The target was a PTS sugar transporter from Erwiniaceae, possibly a single domain of it: MVSLKSFKHYFSRQSPPAGEPPVDGALLERLMRCFGGRDNIRQVDACLTRLRVTVASLAAVDTAGLQQAGAIGVVILGDEVHAIFGTQSDRLRQLLETRFFQPQ

The starting antibody Fv, with heavy (HC) and light (LC) chains each numbered sequentially, was: VH: EVQLVESGGGLVQPGGSLRLSCAASGFTSDLYEISWVRQAPGKGLEWVASILMSNGNPDYADSVKGRFTISADTSKNTAYLQMNSLRAEDTAVYYCARLDLLIAGFDLWGQGTLVTVSS VL: DIQMTQSPSSLSASVGDRVTITCRASQDVGYDLAWYQQKPGKAPKLLIYSADNLQSGVPSRFSGSGSGTDFTLTISSLQPEDFATYYCQQQKSIPFTFGQGTKVEIK

All structures and outcomes here are unverified predictions from a structural model, not measurements.

Incorporating HC L31G was predicted to leave affinity about the same. The leucine in CDR-H1 had packed against target F11 and R13, whereas glycine only grazed target I72. That packing therefore seemed dispensable, and the starting antibody remained the working design.

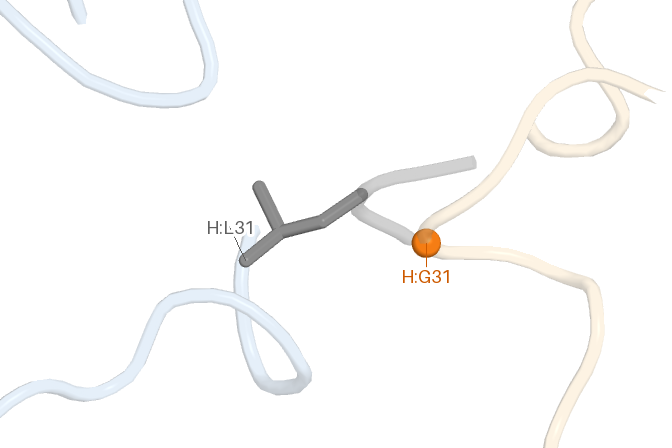
HC L31G, with the old binder overlaid on the new pose, the old side chain gray and the new residue orange; target residues, blue in the close-ups, are too distant to appear here. The close-ups each come from a single predicted structure, whose polar contacts are dashed; some don't hold up in repeat predictions, and the text doesn't count them.

What HC L99F + F106S did to predicted binding was weaken it greatly. Both original CDR-H3 side chains had packed against target L48, and HC L99 also against T49. The mutant could not be placed reliably on the target. Added bulk at 99, the loss of an aromatic ring at 106, or both may have spoiled this hydrophobic fit.

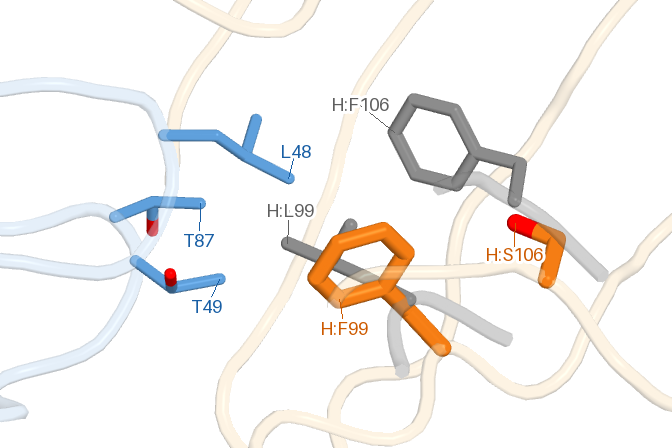
HC L99F + F106S with target L48, T49 and T87.

HC L102M, compared with the working design, was predicted to preserve affinity. Methionine, a hydrophobic residue of similar size, retained the packing on target F11 and the backbone hydrogen bond to target R50. Leucine was kept.

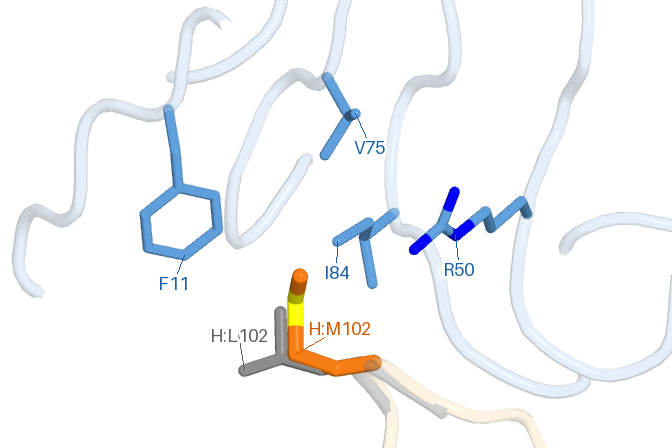
HC L102M with target F11, R50, V75 and I84.

When introduced together, HC L31I + HC A104W + LC Q91M severely impaired modelled binding. No dependable pose emerged. HC A104 had sat against target T49, where tryptophan might not fit, and LC Q91 had packed on target L48 and shared a backbone hydrogen bond with it. These were likelier sources of trouble than the tolerant HC position 31.

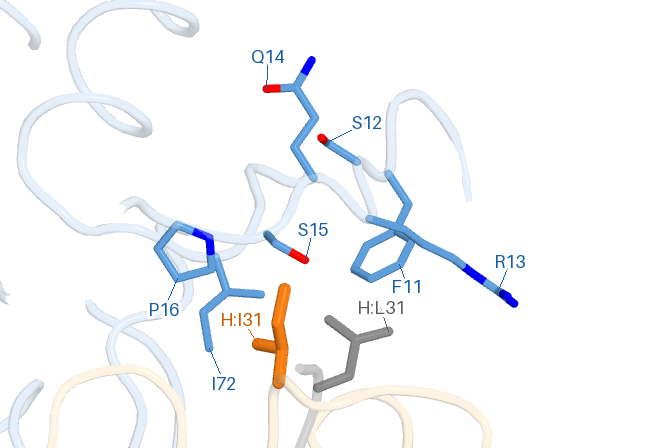
HC L31I, overlaid on the earlier pose, with target F11, R13 and I72.

Judged against the working design, the HC N55R + LC I94A mutant had a firmer predicted hold. In CDR-H2, arginine gave up the asparagine's hydrogen bond to target E20, but packed along target P16, G70 and I72 and hydrogen-bonded to the G70 backbone. In CDR-L3, alanine kept the backbone hydrogen bond to target D90. The longer reach of arginine may have helped, although neither substitution was tested alone. This mutant became the working design.

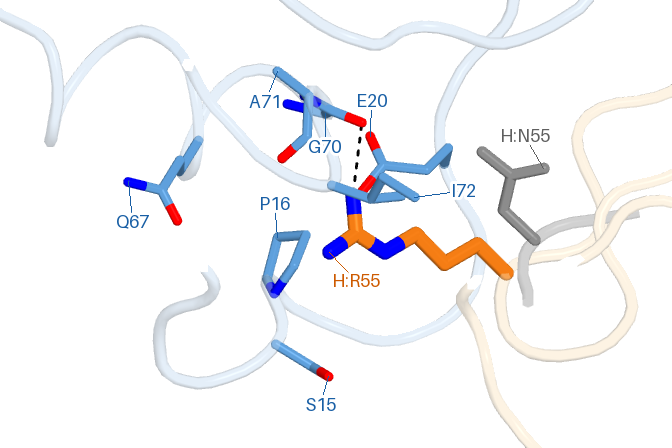
HC N55R with target P16, E20, G70 and I72.

Incorporating LC S93N was predicted to make little difference to affinity. Asparagine hydrogen-bonded to target D90, as serine had, and added some packing against it. Either small polar side chain apparently suited this carboxylate, and serine stayed.

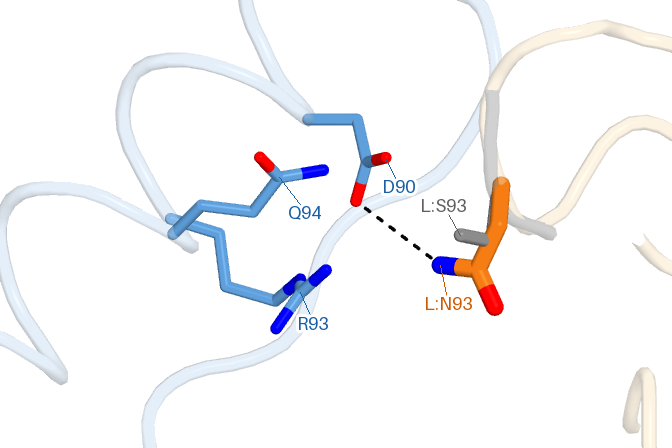
LC S93N with target D90, R93 and Q94.

The effect of HC D30Y + LC A94K was to weaken predicted binding. Tyrosine, like the aspartate before it, only brushed target I72. Lysine lost the backbone hydrogen bond to target D90 and formed no salt bridge in its place. The pose shifted, bringing LC Y31 against target M1 but costing HC S50 its packing on T87 and HC N57 its hydrogen bond to Q88. Those losses may have outweighed the gain, and the pair was dropped.

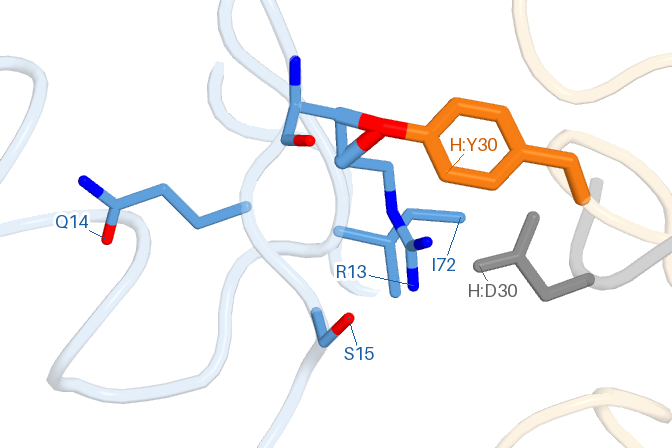
HC D30Y with target R13, Q14, S15 and I72.

Compared with the working design, HC N57V + LC Y31L + LC Q91L was predicted to reduce affinity sharply. The model found no convincing complex. Valine could not reproduce the hydrogen bond that an asparagine side chain offers target Q88, and LC Q91 was again replaced beside target L48. LC Y31 had made no steady contact. The individual contributions could not be separated.

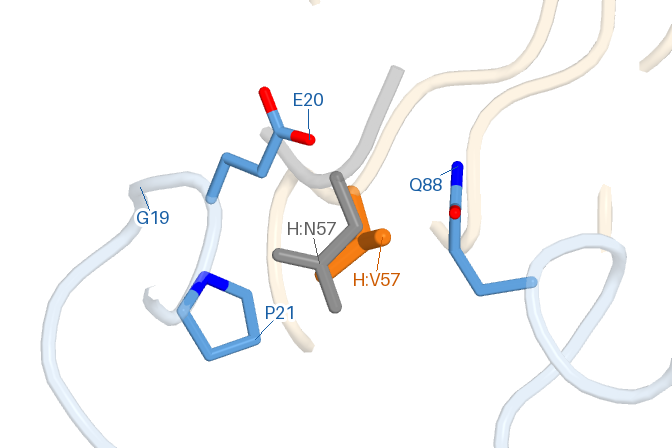
HC N57V with target G19, E20, P21 and Q88.

Introduced into the working design, HC L99F + LC Y31F badly impaired modelled binding. Again there was no reliable pose. The LC substitution merely removed a hydroxyl from a residue without a stable target contact, so suspicion fell on HC F99. Both mutants carrying it had fared very poorly, suggesting that the space against target L48 and T49 suited leucine better than a rigid ring.

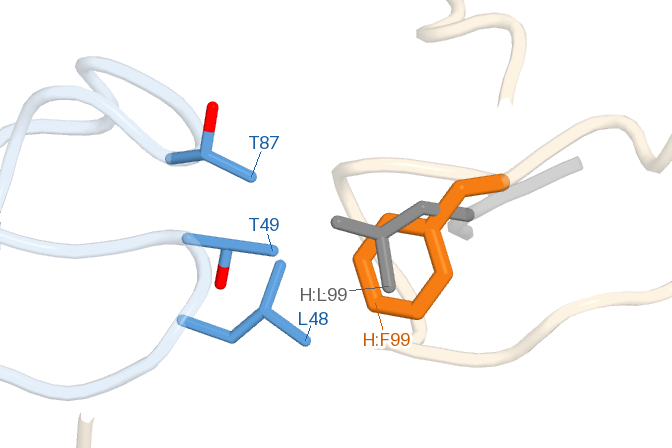
HC L99F with target L48, T49 and T87.

Retested in the current working design, HC L102M gave a predicted hold neither firmer nor looser. Here leucine contributed only its backbone hydrogen bond to target R50. Methionine kept that bond and added packing on target F11 and I84, yet the extra contact brought no evident benefit and was not adopted.

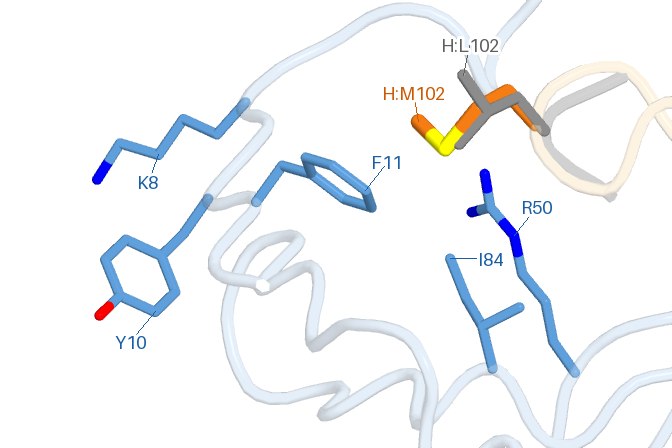
HC L102M with target F11, R50 and I84.

Incorporating HC L31I + S50N + L101A was predicted to reduce affinity. Locally, each change looked reasonable: isoleucine packed on target I72, asparagine added a hydrogen bond to T87, and alanine kept the contacts with T49 and I84 while gaining a backbone hydrogen bond to R50. However, the pose shifted, and HC E33 lost a hydrogen bond to target T87 and HC N57 its packing on Q88. The new contacts seemingly failed to compensate, and the mutant was set aside.

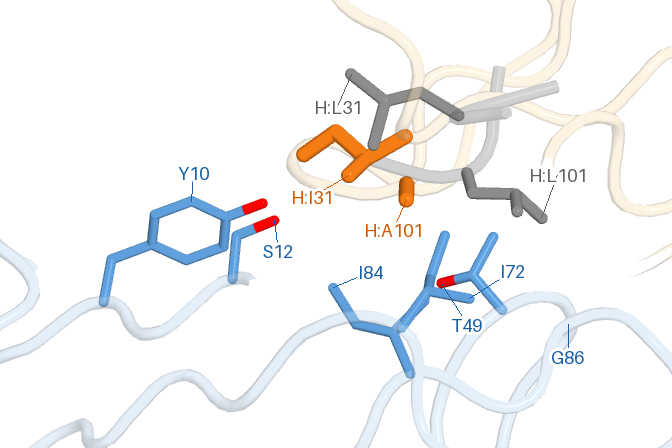
HC L101A and L31I with target T49, I72, I84 and G86.

What HC R55V + LC N53T + LC K92R did to predicted binding was strengthen it. Valine surrendered the arginine's contacts and only skimmed target R13, P17, G19 and E20, while threonine in CDR-L2 grazed target M1. LC R92, like the lysine, formed a salt bridge with target D45 while lying near the like-charged R52. HC N57 also lost its hydrogen bond to target Q88. These contacts did not explain the gain, but all three substitutions entered the working design.

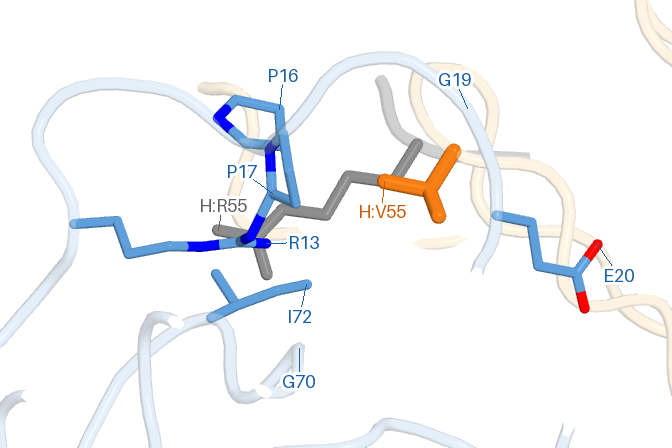
HC R55V with target R13, P17, G19 and E20.

HC V55R + N57Y + D100N, relative to the working design, was predicted to lower affinity. The restored arginine failed to recover its earlier packing, making only glancing contact with target S12, P16 and G70. Tyrosine still packed on target Q88 but lost the packing and backbone hydrogen bond that HC N57 had made with E20. Either residue at HC 100 just brushed target T49. Losing E20 was a plausible cause, and none of the changes was kept.

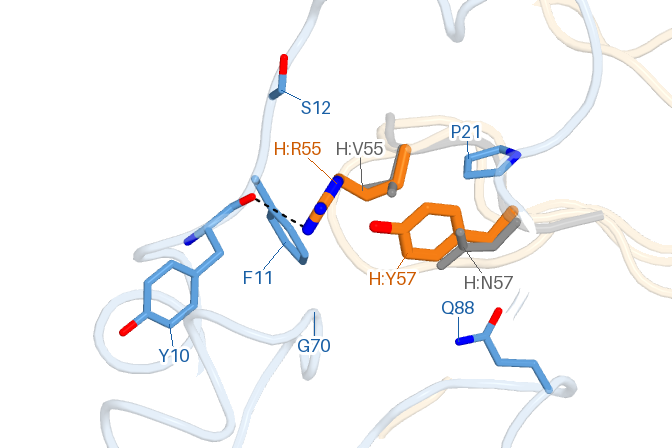
HC V55R and N57Y, with the old binder overlaid on the new pose, near target S12, P21, G70 and Q88.

When introduced alone, LC Q91L severely impaired modelled binding. The glutamine had packed on target L48 and made a backbone-to-backbone hydrogen bond with it, whereas the leucine mutant yielded no trustworthy pose. Leucine has the same backbone atoms, so the glutamine side chain may have helped hold CDR-L3 in shape. This reading also fitted the earlier mutants with methionine or leucine here.

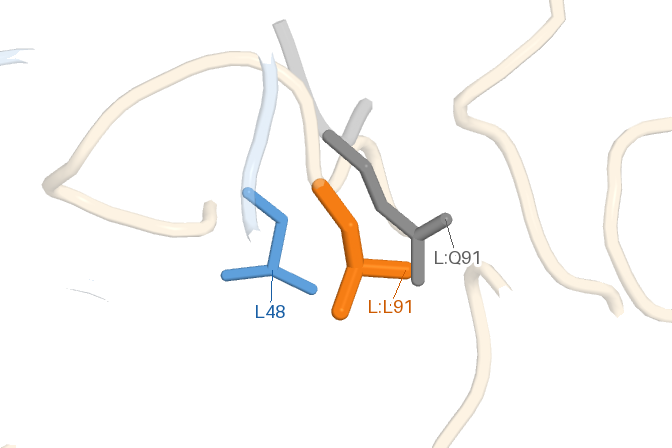
LC Q91L, overlaid on the earlier pose, with target L48.

Judged against the working design, the LC F96I mutant's predicted hold was firmer. Isoleucine packed on target L48, as phenylalanine had, but the pose shifted. New backbone hydrogen bonds joined HC L101 to target R50 and LC R92 to target L48. LC S93 exchanged its hydrogen bond to target D90 for packing, while HC D59 lost its packing on T87 and LC Q91 its packing on L48. The smaller side chain may have let the target loop settle better between the chains, and it was retained.

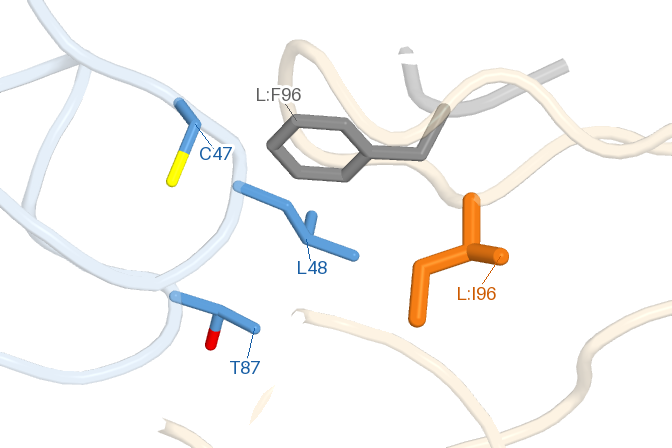
LC F96I with target C47, L48 and T87.

This last mutant was the best overall, with a confidently modelled interface and far stronger predicted binding than the starting antibody. It carried HC N55V and LC N53T + K92R + I94A + F96I.

Final sequence: VH: EVQLVESGGGLVQPGGSLRLSCAASGFTSDLYEISWVRQAPGKGLEWVASILMSVGNPDYADSVKGRFTISADTSKNTAYLQMNSLRAEDTAVYYCARLDLLIAGFDLWGQGTLVTVSS VL: DIQMTQSPSSLSASVGDRVTITCRASQDVGYDLAWYQQKPGKAPKLLIYSADTLQSGVPSRFSGSGSGTDFTLTISSLQPEDFATYYCQQQRSAPITFGQGTKVEIK

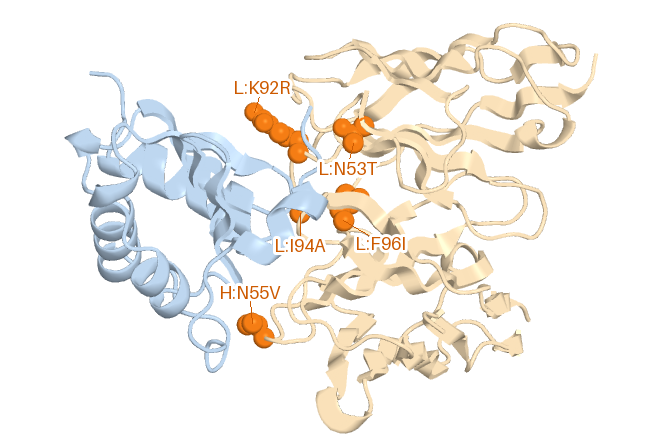
The final complex, with the target pale blue, the binder pale orange and the side chains that differ from the start as orange spheres.

The predictions favored a binder built around the target's L48–T49 loop. Modest aliphatic side chains suited it: HC L99, L101 and A104, and LC I96. Backbone hydrogen bonds ran from LC Q91 and R92 to target L48, and from HC L101 and L102 to the T49–R50 stretch. Around this core, the favored design placed a positive side chain at LC 92 for target D45, a negative one at LC 32 for R52, and HC E33 against T87, with HC L52, N57 and I103 packing on target I72, E20 and K5, respectively.

HC 31, HC 102 and LC 93 tolerated the single substitutions tried, and extra packing alone did not raise predicted affinity. The clearest change to avoid was a hydrophobic replacement for LC Q91. Large aromatic residues at HC 99 or 104 and lysine at LC 94 also appeared unfavorable, though they were tested only alongside other substitutions.